# Tuning an antibody against a DUF1657 protein, one side chain at a time

The target is a small DUF1657 domain-containing protein from Clostridia. The binding site lies on its helices, where charged and polar side chains mix with small nonpolar patches.

Target sequence: MSVGKQLHQTLASLRSAKTDMETYALSTEDKDAQKLYADCENQLENMINSFAGRVNYVEEQEPQYNVKKQMQENNQQKS

The binder is an antibody Fv, which starts as: VH: QVQLQESGPGLVKPSQTLSLTCSFSGFSLPFSLLEVGWIRQPSGKGLEWLAYIDPEDEKYYNPSLKSRLTISKDTSKNQVSLKITSVTAADTAVYFCARIWYGSFDYWGQGTLVTVSS VL: DIQMTQSTSSLSASVGDRVTITCRASQRIDDDLAWYQQKPGKAVKLLIYYADRVDSGVPSRFSGSGSGTDYTLTISSLQQEDFATYFCQQFDSTPWTFGQGTKLEIK

Predicted starting complex, target first:
């Protein structure tokens, strides 16, 4: 597995964890828990943005860059 | 990428019903779980919250516009709609839809101008 | 209803200045306060949630502070792109209400 593919798998895991925070907030009425989930979600978004920058850099260095370039423009925005 | 887009009539005559639609795409959370609200801004004035709808289809309205508002969600189209009945010139504003995130509004549409005029 | 007051409707400042915008709630709101930036022709942007937490992607020169009824947005070193209107909003109780806005203009 290329480094680029491994990094994409990690990025997907971070995005899944972020979505979990939102889902947990929907199942609780505890305001302190909701604030924790908001903070965790916000920190995960920062990590996702930083990590996505690294993933883009690594993929630009790979021999297969021209083939993959058109396939990679799915943006994950703060939801 | 996250997008919210308002669609509205542009011009509405007094006493008619103003109908607005907001389309959603790009959220990682399923549309049925989004909380969505409407805010308006009359020209040169502040922001006024109008309504929101939660994942359980519970509806919350600003009491100042009370019985004139109806919010609804169409999960088959990924759309939220707002209707305002019996409009007057006071309802002239830019109308925004926005996603609610822990009580704040973290994504907004660009807004759509609605003018109430004869 | 909770009234949100931004006592200053317009501020003039220069690039590089430290800018402070205040917001007062008519009753305690338990830090359930957000700050927004609005520029003509652009979508409104969330800057601060829960009074002092900076939203993801917002430059670190923005910060929020305050508690109870008195809240502050600070821009530590003003940039050209920061000239905009800034609104506070309480989400402690419905109806959710906004301050009337503070327009930050170039000096």

H: and L: mark heavy-chain and light-chain residues, numbered sequentially along each chain, while target residues have no prefix. Each round makes one substitution in the template, the best design so far. All structures and binding effects here are model predictions, not experimental measurements.

## Round 1: H:Y107A

Problem: Does H:Y107A weaken the interaction with the target?

Solution: Yes, the predicted interaction is far weaker. This CDR-H3 tyrosine has no steady contact with the target, yet the alanine variant cannot be placed reliably. The contacts don't explain the loss, though the ring may support the antibody's own structure.

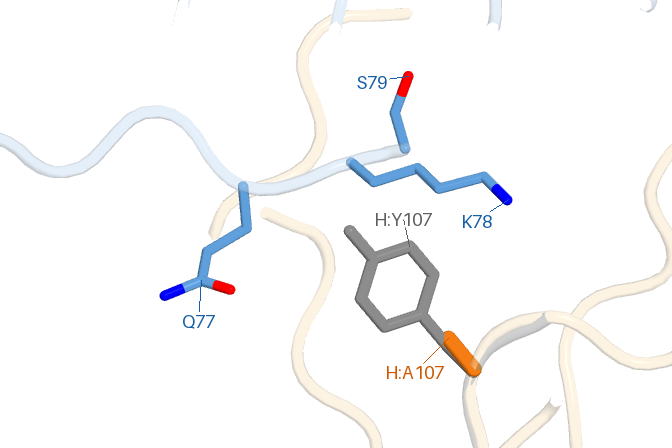
H:Y107A laid onto the template's pose, with the old side chain gray, the new one orange and target Q77, K78 and S79 blue. Each close-up shows one of several predicted models, with close polar atoms joined by dashes; the text goes by what most predictions agree on, which may be fewer bonds.

## Round 2: L:Y50E

Problem: Does the L:Y50E variant hold onto the target as well as before?

Solution: No, it is predicted to hold on far less well. The CDR-L2 tyrosine rests against K35, whereas glutamate leaves the binding mode uncertain. A negative charge beside lysine looks attractive, but apparently cannot replace the ring's packing.

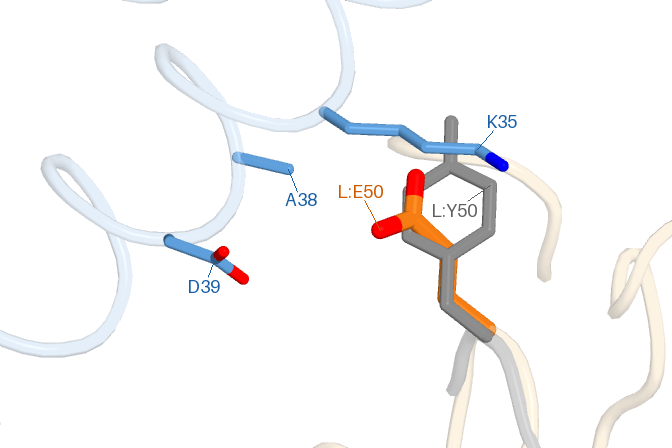
L:Y50E laid onto the template's pose, beside target K35, A38 and D39.

## Round 3: L:V54T

Problem: Is L:V54T a gain-of-affinity substitution?

Solution: No, predicted affinity is about the same, and the template keeps valine. Both residues hydrogen-bond to N42 through the CDR-L2 backbone, which probably explains why a similarly shaped side chain makes little difference.

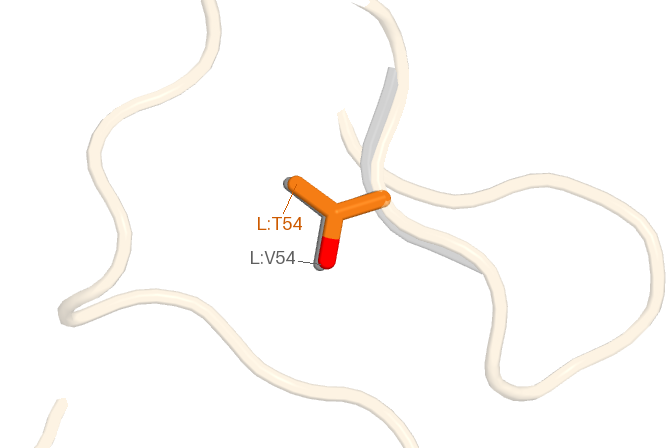
L:V54T, with no target residue close enough to draw.

## Round 4: H:W101F

Problem: Verdict on H:W101F?

Solution: Detrimental, the model says. In CDR-H3, tryptophan lies against A38 and E41 and hydrogen-bonds to E41. With phenylalanine, no dependable arrangement emerges. Its ring is smaller and has no hydrogen-bond donor, and either difference could matter.

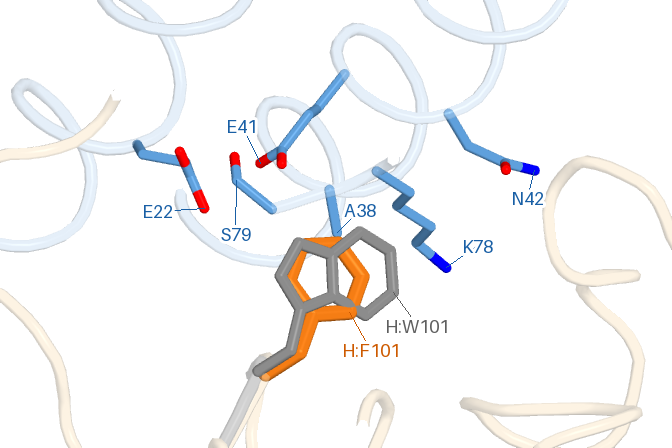
H:W101F laid onto the template's pose, with target residues including E22, A38, E41 and N42.

## Round 5: L:Y50W

Problem: Does L:Y50W weaken the interaction?

Solution: Yes, the modelled interaction weakens. Tyrosine's packing against K35 again gives way to an uncertain placement, though the penalty is smaller than with glutamate. This suggests that an aromatic ring helps here and that tyrosine's shape fits better.

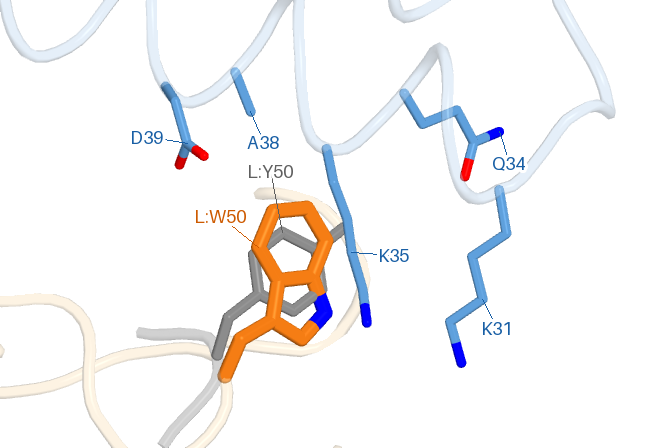
L:Y50W with target K31, Q34, K35, A38 and D39.

## Round 6: L:Y49H

Problem: Does the L:Y49H variant still grip the target as well?

Solution: No, its predicted grip is much weaker. This framework tyrosine hydrogen-bonds to D39 and N42 and also leans on N42. The model cannot settle on a complex with histidine, which may be too short to reach both partners.

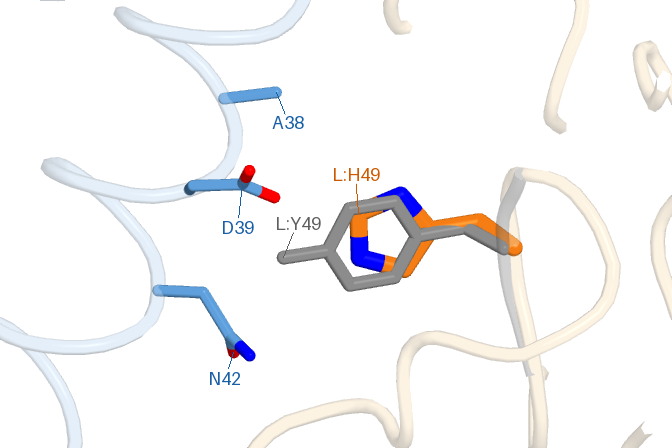
L:Y49H laid onto the template's pose, near target A38, D39 and N42.

## Round 7: H:P55H

Problem: Does H:P55H bring a gain in affinity?

Solution: Yes, predicted affinity improves, and the variant becomes the template. Proline in CDR-H2 only grazes L26. Histidine packs against that leucine and hydrogen-bonds to its backbone, so the gain plausibly comes from a ring that offers both a flat surface and a polar nitrogen.

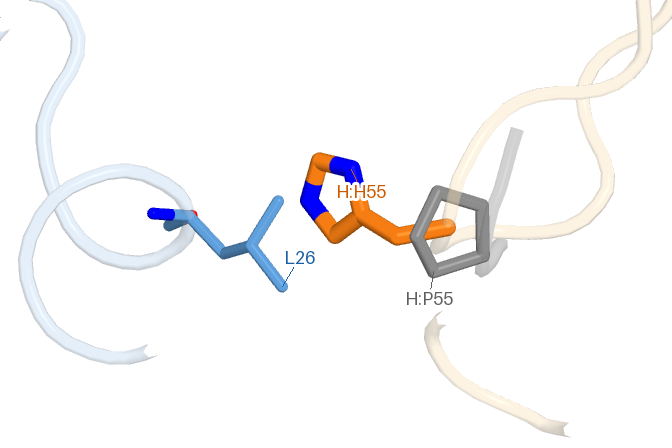
H:P55H beside target L26.

## Round 8: H:S28D

Problem: Verdict on H:S28D?

Solution: Beneficial in the model, so it joins the template. The CDR-H1 serine hardly reaches T19, while aspartate forms a salt bridge with R15, a charge pairing that likely helps.

Contacts also shift elsewhere. H:Y102 now packs against E41, and L:Y49 and L:Y50 against A38, while H:L33 loses its packing with L26.

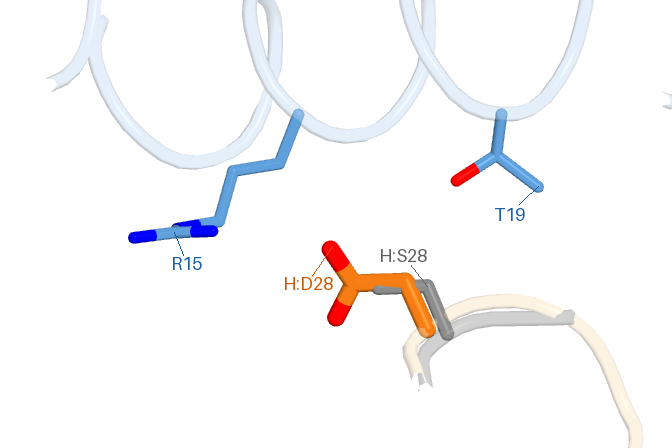
H:S28D with target R15 and T19.

## Round 9: H:L29Y

Problem: Does H:L29Y weaken the interaction?

Solution: Yes, it weakens the computed interaction. Leucine in CDR-H1 sits against E22, and tyrosine keeps that contact while adding T19. However, the H:D28 salt bridge to R15, the H:H55 hydrogen bond to L26 and the H:Y102 packing with E41 all disappear. The larger ring seems to push other contacts out of alignment.

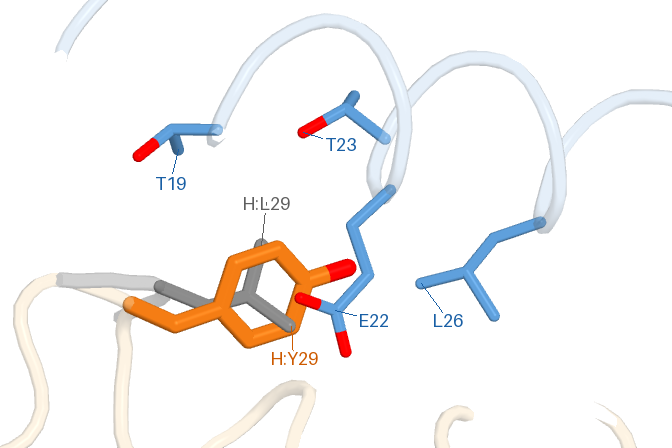
H:L29Y with target T19, E22, T23 and L26.

## Round 10: H:R99L

Problem: Does the H:R99L variant hold on as well as the template?

Solution: No, it is expected to hold on less well. The CDR-H3 arginine forms a salt bridge with E22. With leucine, the antibody sits differently and the new side chain merely brushes V67, suggesting that the charge pair helps orient the binder.

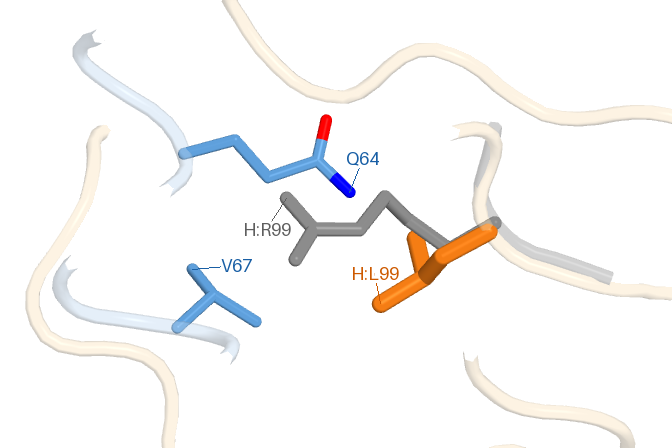
H:R99L with the template laid onto the variant's pose, near target Q64 and V67.

## Round 11: H:H55W

Problem: Is H:H55W a gain-of-affinity substitution?

Solution: No, it reduces predicted affinity. Like histidine, tryptophan packs against L26 and hydrogen-bonds to its backbone, but H:Y102 loses its packing with E41. Perhaps accommodating the extra bulk disturbs the fit farther away.

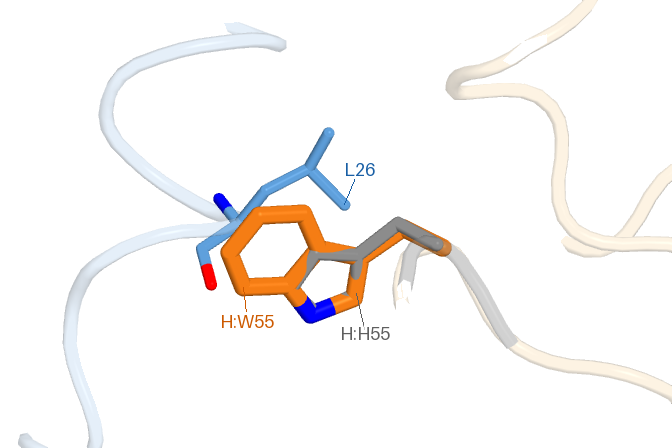
H:H55W beside target L26.

## Round 12: L:R53L

Problem: Verdict on L:R53L?

Solution: Strongly detrimental to predicted binding. This CDR-L2 arginine lies against D39 and forms a salt bridge with it, whereas the leucine variant finds no convincing placement. A shorter, uncharged side chain is presumably a poor partner for that carboxylate.

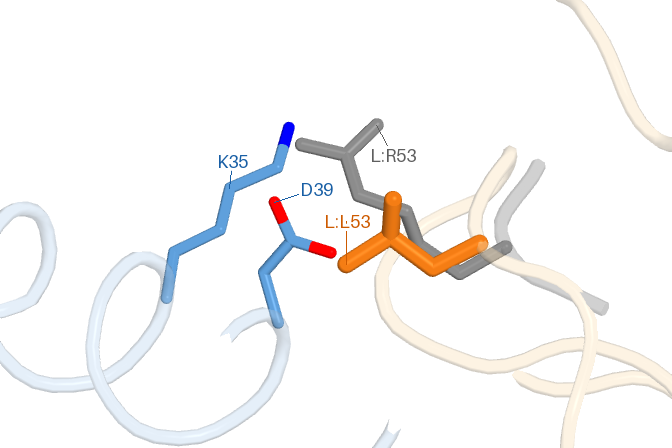
L:R53L with target K35 and D39.

## Round 13: L:D55L

Problem: Does L:D55L weaken the interaction?

Solution: No, the predicted interaction tightens, and leucine enters the template. Both residues only skim N42 from CDR-L2, so the contacts offer no explanation. One possibility is that removing a negative charge helps near an acidic stretch of the target.

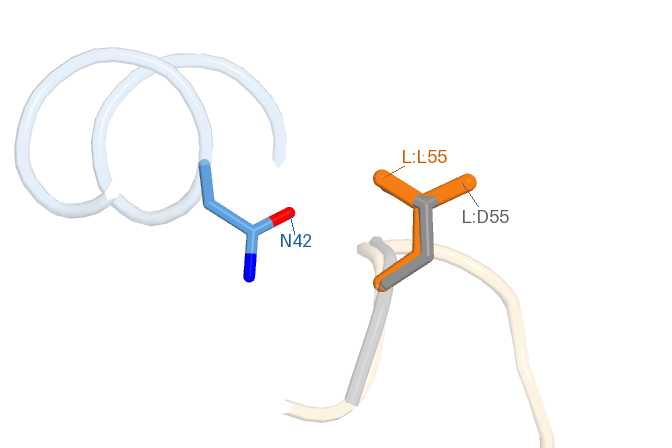
L:D55L beside target N42.

## Round 14: H:H55M

Problem: Does the H:H55M variant hold onto the target as well as before?

Solution: No, its modelled hold is weaker. Methionine preserves histidine's packing against L26 but loses the hydrogen bond to its backbone. Taken with the tryptophan result, this suggests that the position needs both a donor and a compact shape.

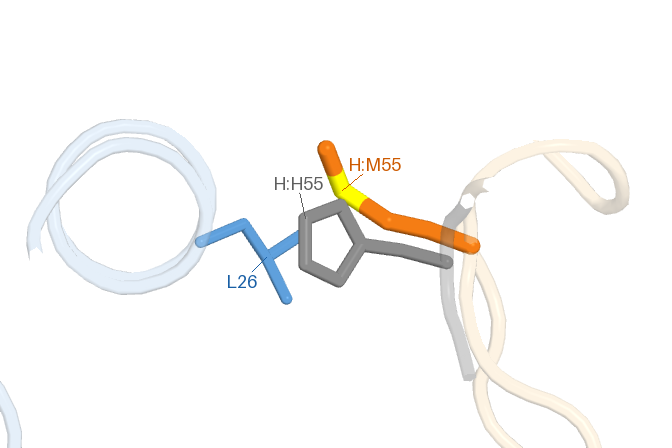
H:H55M beside target L26.

## Round 15: L:D30A

Problem: Does L:D30A raise affinity?

Solution: No, computed affinity is essentially unchanged, so aspartate stays. Either side chain makes only glancing contact with K35 from CDR-L1. Despite the opposite charges, there appears to be no salt bridge to lose.

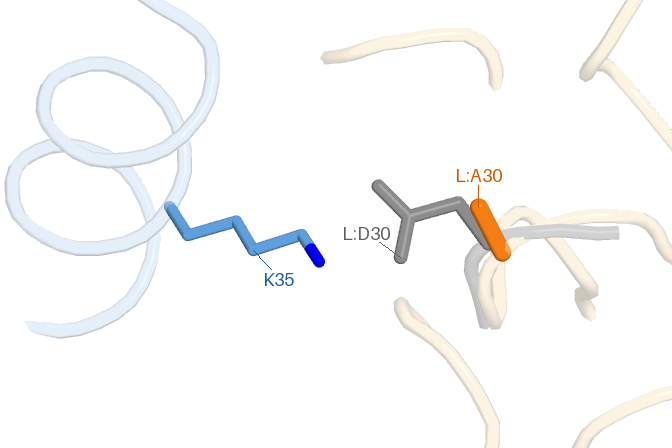
L:D30A beside target K35.

## What this target wants

The best design is H:S28D/H:P55H/L:D55L, which is predicted to bind far better than the start and has a confidently modelled interface.

Final sequence: VH: QVQLQESGPGLVKPSQTLSLTCSFSGFDLPFSLLEVGWIRQPSGKGLEWLAYIDHEDEKYYNPSLKSRLTISKDTSKNQVSLKITSVTAADTAVYFCARIWYGSFDYWGQGTLVTVSS VL: DIQMTQSTSSLSASVGDRVTITCRASQRIDDDLAWYQQKPGKAVKLLIYYADRVLSGVPSRFSGSGSGTDYTLTISSLQQEDFATYFCQQFDSTPWTFGQGTKLEIK

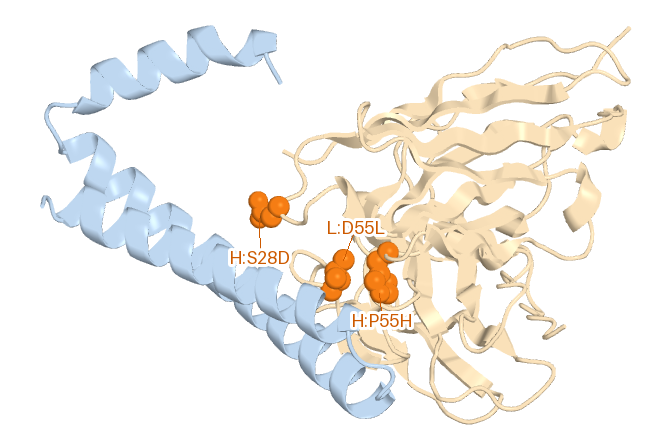
The final complex, with the target pale blue, the binder pale orange and the H:S28D/H:P55H/L:D55L side chains as orange spheres.

The predictions favor an aromatic core over the helix around A38. H:W101 and H:Y102 cover A38 and hydrogen-bond to E41, L:Y49 bonds to D39 and N42, and L:Y50 lies against K35 and A38. Ring identity matters, since every swap of one aromatic for another in this core fares worse.

They also favor arginines facing the target's acids, H:R99 at E22 and L:R53 at D39. In the final model, L:D32 pairs with K31, while L:V54 and L:S56 bond to N42 through their backbones. Aspartate is preferred to serine at H:28, although the R15 salt bridge seen on its introduction is not among the final model's main contacts.

Near L26, the preference is for a compact hydrogen-bond donor, histidine at H:55. Leucine does better than tyrosine at H:29 and better than aspartate at L:55. The predictions argue against extra bulk at H:29 or H:55, against trading either arginine for leucine, and against trimming H:Y107 just because it makes no steady contact with the target.